The target was a DUF397 domain-containing protein from Streptomyces, possibly a single domain of it.

Target sequence: MSSNSGKEILRDWQTPEGFQSSNDGSSCAAVRTYVDGSADLMSTIDPAGAVVPLTPGEWSAFKAAVKAGQYDIA

Starting antibody Fv, with heavy (H:) and light (L:) chains each numbered sequentially: VH: EVQLVESGGGLVQPGGSLRLSCAASGFTYSRAAMHWVRQAPGKGLEWVASISLNNGNTYYADSVKGRFTISADTSKNTAYLQMNSLRAEDTAVYYCARSELRKEDDYYYLRYYWGQGTLVTVSS VL: DIQMTQSPSSLSASVGDRVTITCRASQSVVKIVAWYQQKPGKAPKLLIYSTSKLASGVPSRFSGSRSGTDFTLTISSLQPEDFATYYCQQLFRGILTFGQGTKVEIK

The predicted pose of the binder on its target:
Amino acid sequence: MSSNSGKEILRDWQTPEGFQSSNDGSSCAAVRTYVDGSADLMSTIDPAGAVVPLTPGEWSAFKAAVKAGQYDIA
Amino acid sequence: EVQLVESGGGLVQPGGSLRLSCAASGFTYSRAAMHWVRQAPGKGLEWVASISLNNGNTYYADSVKGRFTISADTSKNTAYLQMNSLRAEDTAVYYCARSELRKEDDYYYLRYYWGQGTLVTVSS
Amino acid sequence: DIQMTQSPSSLSASVGDRVTITCRASQSVVKIVAWYQQKPGKAPKLLIYSTSKLASGVPSRFSGSRSGTDFTLTISSLQPEDFATYYCQQLFRGILTFGQGTKVEIK
Repeated sequence: MSSNSGKEILRDWQTPEGFQSSNDGSSCAAVRTYVDGSADLMSTIDPAGAVVPLTPGEWSAFKAAVKAGQYDIA
Repeated sequence: EVQLVESGGGLVQPGGSLRLSCAASGFTYSRAAMHWVRQAPGKGLEWVASISLNNGNTYYADSVKGRFTISADTSKNTAYLQMNSLRAEDTAVYYCARSELRKEDDYYYLRYYWGQGTLVTVSS
Repeated sequence: DIQMTQSPSSLSASVGDRVTITCRASQSVVKIVAWYQQKPGKAPKLLIYSTSKLASGVPSRFSGSRSGTDFTLTISSLQPEDFATYYCQQLFRGILTFGQGTKVEIK
């Protein structure tokens, strides 16, 4: 399923620290990162528990775009 | 008023096949997944298979991979479990379950629904 | 590959007792669990979803909570109809994982 399966984990599943996405923290975007720079993303309330694997380039570019405000909603 | 109804259980010989159906009604949301969960006599609940209704991805327990196939017909609101090469250890009550993303005001949460089960007996 | 370790496996209690059942998730990604009651010959009945929310028609003596990876179902004052088996459940990567169950028996 995931192209990142079996890779060396850099940082196990994390949710946003200091930012609330729900009243009780149950609904979060979660990220697992790997030593090679790839990442897995998921919503903790996805009905299928689906995980989206990202390549190192995809993850790096996504982070940069977020930091630059490219995905900001007015 | 939401309802899940399983059907298709019965007695079958080892090596045989059965197809279970789970008819869903009263659901209005499209972000959901369907699951089959079984319970052998006197035992706990064991997950069997799942299908995402949004992208069609399927997931299987190791014990059934290659023998069972989960599918869904969204036009009929029905999920299926095709069970081939049945073994005695597949004997169980098979439950259909649905996980659904629900929204209440600005709050999203995951809700589960269950059917009443259908008995599958694998015996010579 | 998430495990839900449920304890105790069984307990004996009297009507009116406070009962506590615990499930420990093997990974911190587990943020929500559901709790089910099951009586012999019946389908599991949803009691609690999203860790702490009561399903429709469930009496308020049932409650759920989380502390880290520990999830707890509490029955504040046990009633005759509460003698049953209880399961916790989570969902990750398409897999529903259940605890082993806790049988609550009359003392």

All structures and outcomes below were computed, and none was confirmed by experiment.

Trial 1 checked H:Y59D in silico, and it looked like a wash. The tyrosine, in CDR-H2, had only grazed target A48 and A50, and the aspartate made no lasting contact, so the ring probably contributed little. The starting design remained the reference.

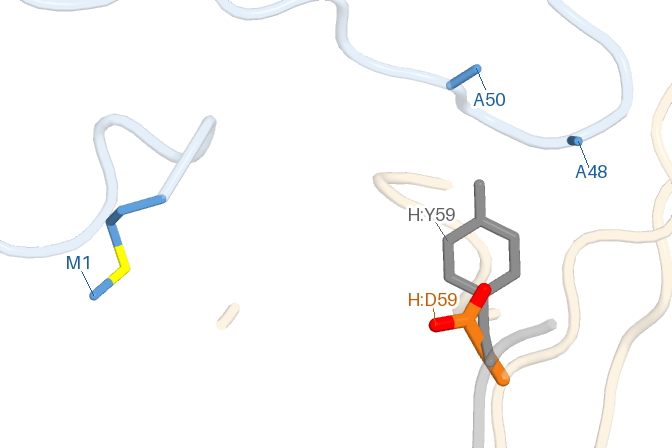
H:Y59D beside target A48 and A50, with the old side chain gray, the new one orange and target residues blue. The close-ups each come from a single predicted structure, whose polar contacts are dashed; some don't hold up in repeat predictions, and the text doesn't count them.

Where L:Q27E, L:R93L and L:G94N were made in trial 2, predicted affinity slipped. In the reference, L:Q27 brushed target W13 and R32, while the CDR-L3 backbone at L:R93 and L:G94 hydrogen-bonded to the backbone of target G49 and A48, respectively. The variant could not be placed reliably. Glycine permits backbone angles that most residues resist, so its loss may have disturbed this pairing, though that edit was not tested alone.

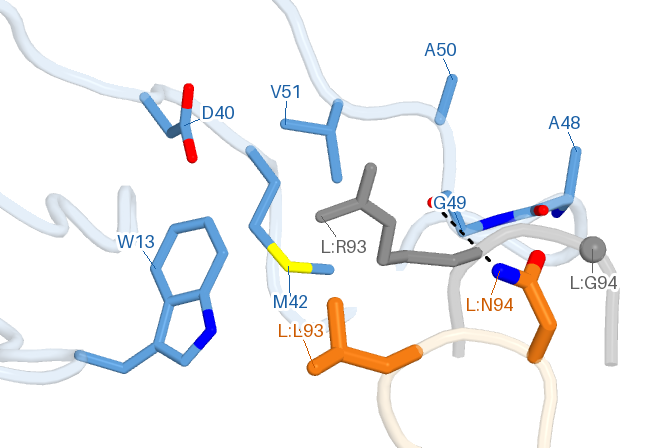
L:R93L and L:G94N near target A48, G49 and V51.

Benchmarked against the reference, the H:Y107K, H:L110D and L:F92L variant of trial 3 ranked lower for predicted binding. H:Y107 had no stable contact, but H:L110 had rested on target I45 and P47, and L:F92 on target W13 and M42. The new binding geometry was uncertain. Putting a charge against one hydrophobic patch and removing a ring from the other could each have been costly.

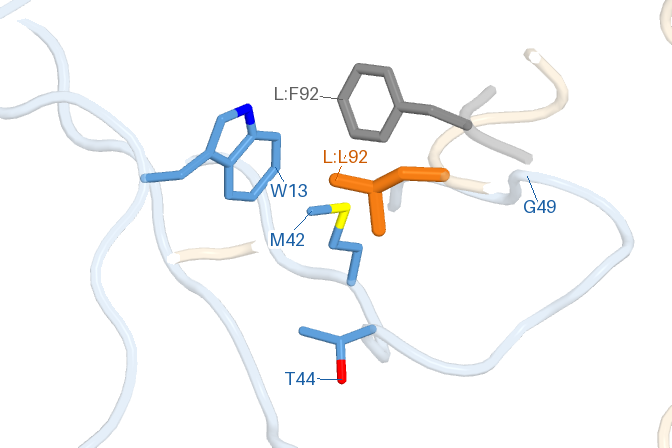
L:F92L near target W13 and M42.

The trial 4 variant, with H:Y109F, L:V29L and L:L91K, was predicted to bind the target far worse. Previously H:Y109 had skimmed target I45, L:V29 had leaned on target W13, and L:L91 had covered target P47 and A48. No dependable pose emerged. The lysine was the likeliest culprit, since proline and alanine side chains offer nothing to offset a buried charge.

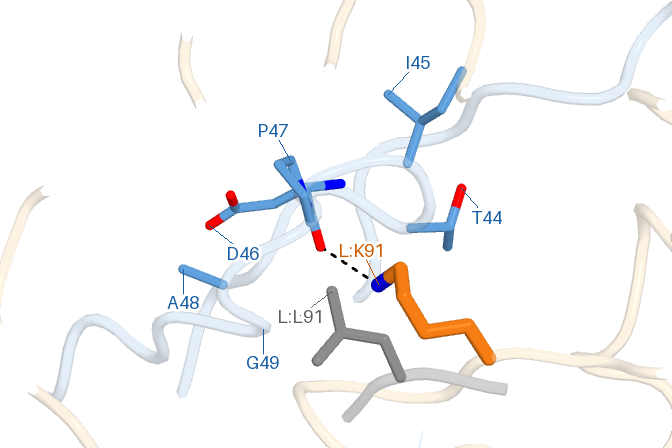
L:L91K beside target P47 and A48.

With H:S99P, H:Y108I and L:V29S in trial 5, modelled engagement with the target faded sharply. H:S99, at the base of CDR-H3, had sat against target P47 and hydrogen-bonded to its backbone. H:Y108 had lightly touched target S27 and I45, and L:V29 had met target W13. Proline lacks a hydrogen-bond donor and constrains a loop, and serine offers tryptophan little nonpolar surface, but without a trustworthy pose these remained guesses.

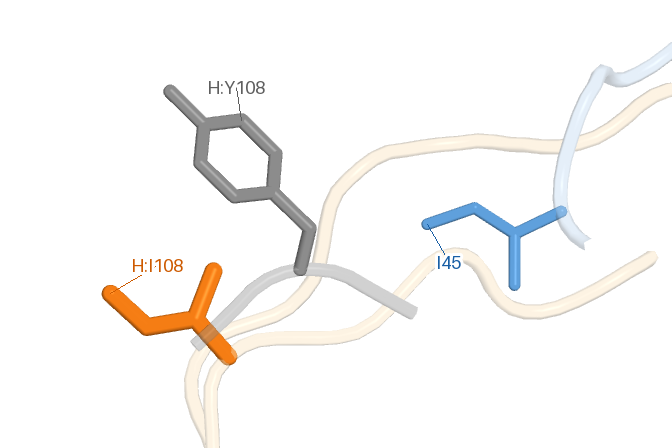
H:Y108I near target I45, with the variant laid onto the earlier design's pose.

Checked in silico, H:N57Y, H:S99A and L:R93L together looked about neutral in trial 6. Position H:57 had no settled contact before or after. H:A99 stayed against target P47 without the serine's hydrogen bond. L:L93 packed against target W13, giving up the arginine's contact with V51 and backbone bond to G49. Meanwhile L:K31 gained a hydrogen bond to target T15 and contact with C28, so gains may have offset losses. The reference was unchanged.

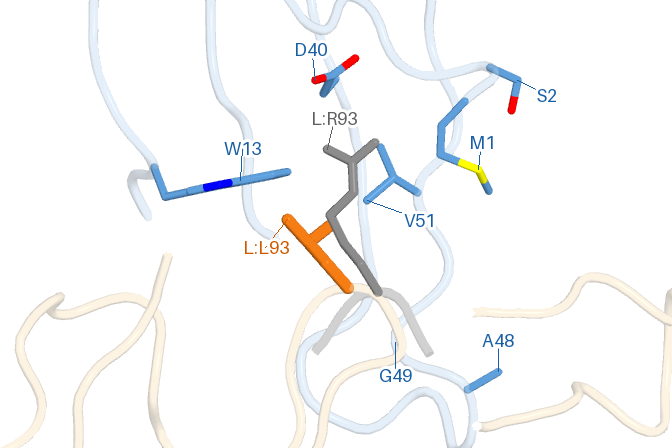
L:R93L among target W13, G49 and V51.

When trial 7 introduced H:Y107Q, L:V29I and L:F92Y, predicted affinity climbed. H:Q107 lay against target N23 and hydrogen-bonded to its backbone, where the tyrosine had found no regular partner. L:I29, slightly larger than valine, reached target M42 as well as W13. L:Y92 kept the ring's packing on both and added a hydrogen bond to W13. Each edit plausibly helped by adding a contact without sacrificing one, although their shares could not be separated. This variant became the reference.

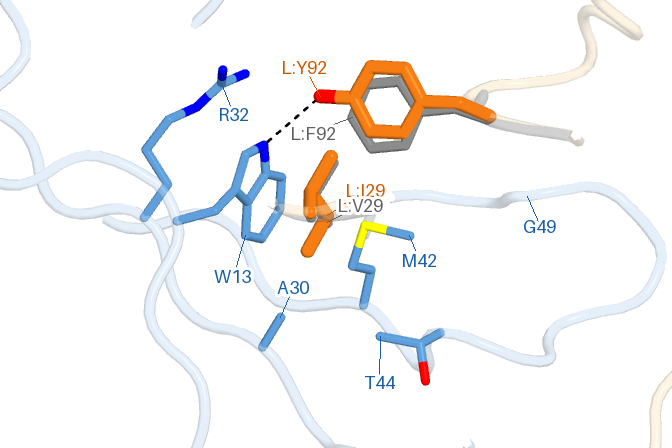
L:F92Y and L:V29I beside target W13 and M42.

In trial 8, L:L91I ranked about level with the new reference for predicted binding. The leucine had covered target P47, A48 and G49. Isoleucine kept A48 and G49 but let go of P47, while L:I32 picked up target I45. Either branched hydrophobe seemed to suit the site, and the edit was not kept at this point.

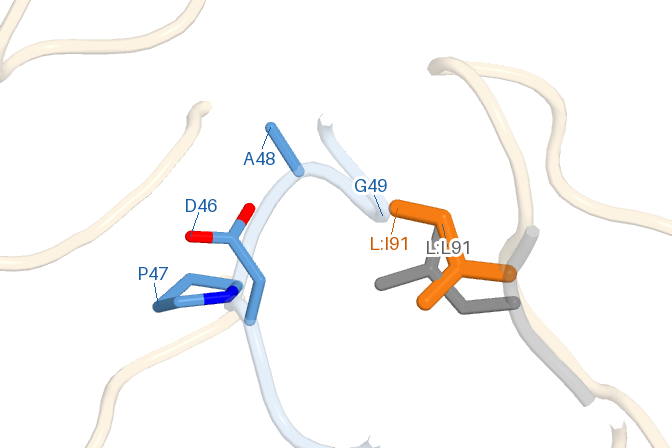
L:L91I against target P47, A48 and G49.

The H:R31N, H:S99R and L:S52F variant of trial 9 was predicted to bind less well. H:N31, in CDR-H1, still met target P47 but lost the arginine's salt bridge to D46. H:R99 lost the hydrogen bond to target P47 and scarcely reached that residue, and L:L91 lost contact with it too. L:F52 packed against target D24, which the serine had only brushed, and H:L101 and L:I32 gained contact with target P47 and I45, respectively. Those additions apparently could not make up for the lost polar interactions.

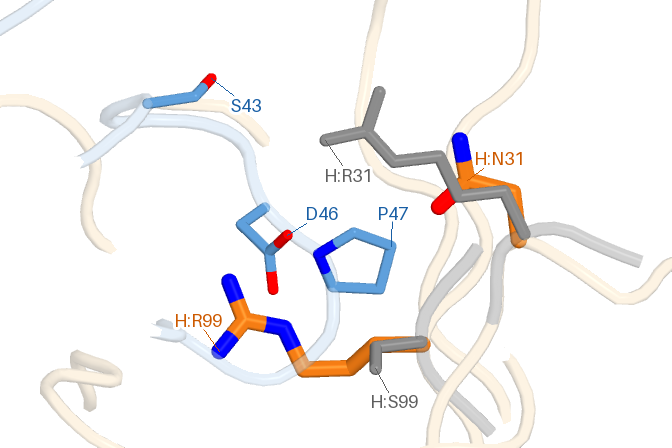
H:R31N and H:S99R near target D46 and P47.

With H:S99I alone, in trial 10, computed engagement weakened. Isoleucine still lay against target P47 but could not hydrogen-bond to it. H:H35 bonded to that backbone instead, and H:L101 gained contact with the proline. Since alanine had also lacked the hydroxyl and was tolerated in trial 6, albeit alongside other edits, bulk may have been the larger problem.

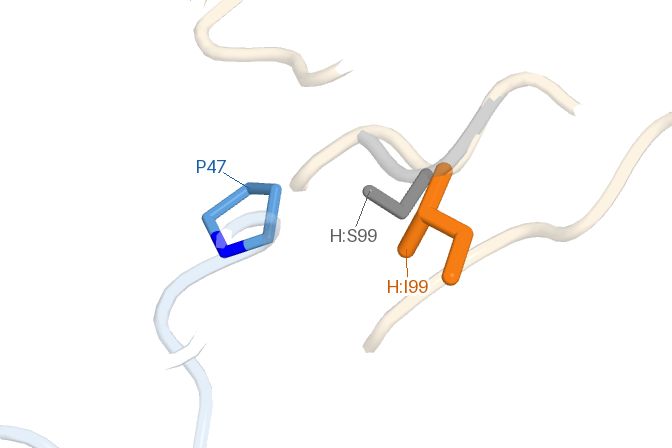
H:S99I beside target P47.

Trial 11 tested H:S99L in silico, and it looked like a large downgrade. Leucine lost the hydrogen bond and made only glancing contact with target P47. H:R31 came away from that proline, and both H:A33 and L:L91 from target A48. New contacts formed between H:S52 and target A48, H:L101 and target P47, and L:K31 and target T15. The reshuffling suggested that a large side chain here unseated the target loop.

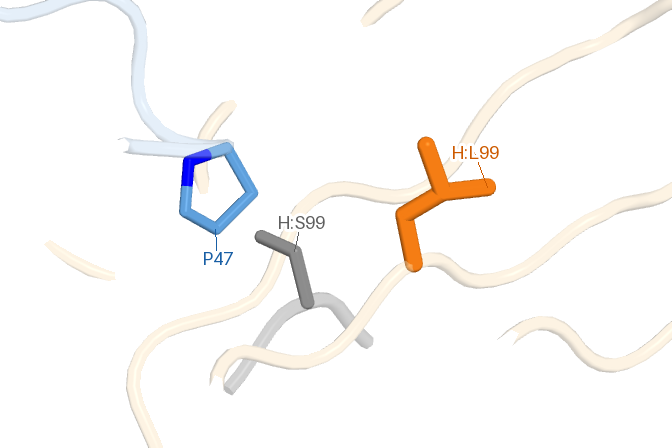
H:S99L beside target P47.

Once H:Y109R, L:L91I and L:R93N were made in trial 12, predicted affinity rose. H:R109 formed a salt bridge with target D24, where the tyrosine had merely skimmed I45. L:N93 kept the backbone bond to target G49 and the contact with V51, while removing a positive charge close to target R32. L:I91 retained only target A48. Nearby, L:Y92 gained a hydrogen bond to target R32, and H:Q107 traded its packing on target N23 for hydrogen bonds to D24 and S26. As L:L91I had been neutral alone, better charge matching was the likelier explanation. All three edits passed into the new reference.

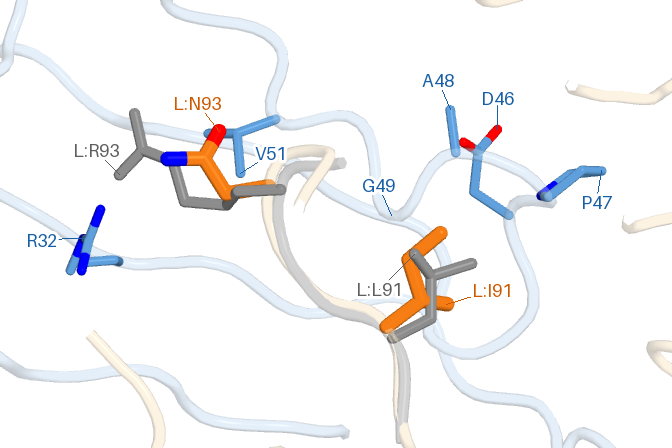
L:R93N and L:L91I near target R32, A48, G49 and V51.

Set against that reference, the H:L110S, L:S50R and L:Y92F variant of trial 13 ranked far lower for predicted binding. H:S110 lost the leucine's hold on target P47, although H:L101 gained contact there. L:R50 skirted target D24, S26, S27 and I45 without a firm interaction, much as the serine had skirted S26. L:F92 preserved the packing on target W13, M42 and V51, but not the hydrogen bonds to W13 and R32. The H:R109 salt bridge and the H:Q107 bonds to target D24 and S26 also disappeared, so the damage seemed to spread beyond the edited sites.

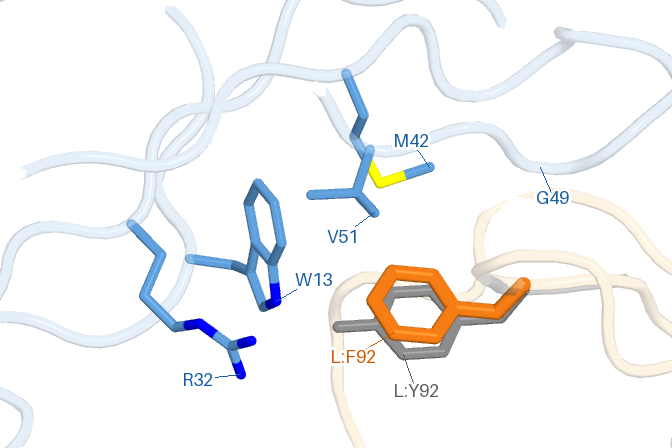
L:Y92F among target W13, R32, M42 and V51.

The H:S52D variant of trial 14 was predicted to bind the target better. The aspartate, in CDR-H2, packed against target A48, which the serine had hardly reached, and H:L101 and L:I32 gained contact with target P47 and I45, respectively. Closer seating may have helped, but the contacts did not fully explain the result, since the new charge lay near the similarly negative target D46. The edit was kept in the reference.

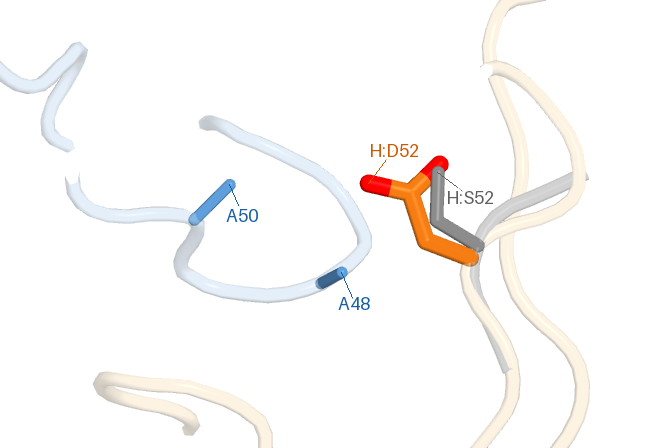
H:S52D near target A48 and A50.

With H:Y108H in trial 15, modelled engagement remained about steady. Tyrosine had just touched target I45, and histidine just touched S27 and I45. Neither ring appeared to contribute much, and the tyrosine stayed.

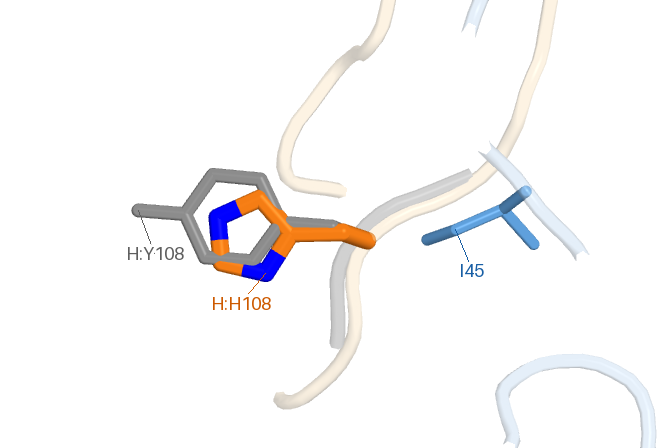
H:Y108H near target I45.

Checked in silico in trial 16, H:E100D, H:L101F and H:L110W looked like a major setback. H:E100 had only grazed target P47, but both leucines had fitted against I45 and P47. The variant had no reliable placement. The aromatic rings may have overfilled a space suited to leucine, though the edits were not separated.

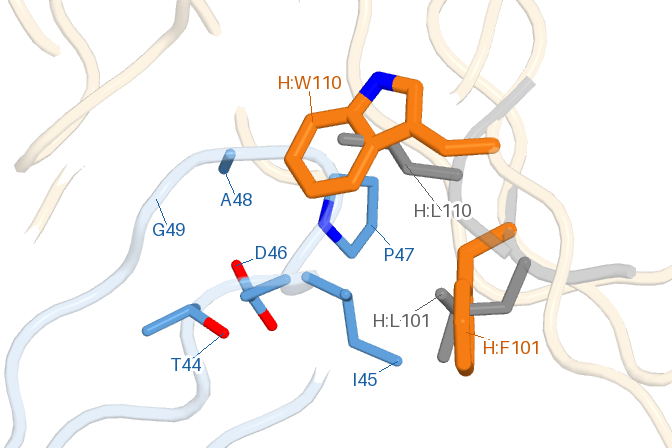
H:L110W and H:L101F near target I45 and P47.

The best design was the trial 14 variant, carrying H:S52D, H:Y107Q, H:Y109R, L:V29I, L:L91I, L:F92Y and L:R93N. Its predicted binding was far better than that of the starting design, and its modelled interface was moderately confident.

Final sequence: VH: EVQLVESGGGLVQPGGSLRLSCAASGFTYSRAAMHWVRQAPGKGLEWVASIDLNNGNTYYADSVKGRFTISADTSKNTAYLQMNSLRAEDTAVYYCARSELRKEDDQYRLRYYWGQGTLVTVSS VL: DIQMTQSPSSLSASVGDRVTITCRASQSIVKIVAWYQQKPGKAPKLLIYSTSKLASGVPSRFSGSRSGTDFTLTISSLQPEDFATYYCQQIYNGILTFGQGTKVEIK

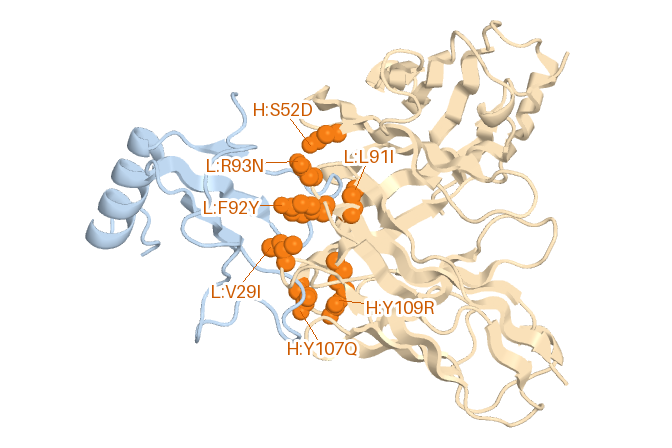
The whole final complex, with the target pale blue, the binder pale orange and side chains that differ from the start as orange spheres.

The predictions favored a close fit around the target loop from I45 to G49. That meant small residues at H:33 and H:99, leucines at H:101 and H:110, leucine or isoleucine at L:91, and backbone pairing through L:N93 and L:G94. H:R31 supplied a salt bridge to target D46, and aspartate beat serine at H:52 despite lying near the same charge. On target W13 and M42, the favored design used isoleucine at L:29 and tyrosine at L:92, whose hydroxyl allowed hydrogen bonding to W13 and R32. The polar target stretch from N23 to S26 was matched by glutamine at H:107 and arginine at H:109.

The clearest thing to avoid was bulk at H:99. Evidence from combined edits also argued against a charge at L:91, polar residues at H:110, large rings at H:101 and H:110, replacing H:R31 or L:G94, and a positive charge facing target R32.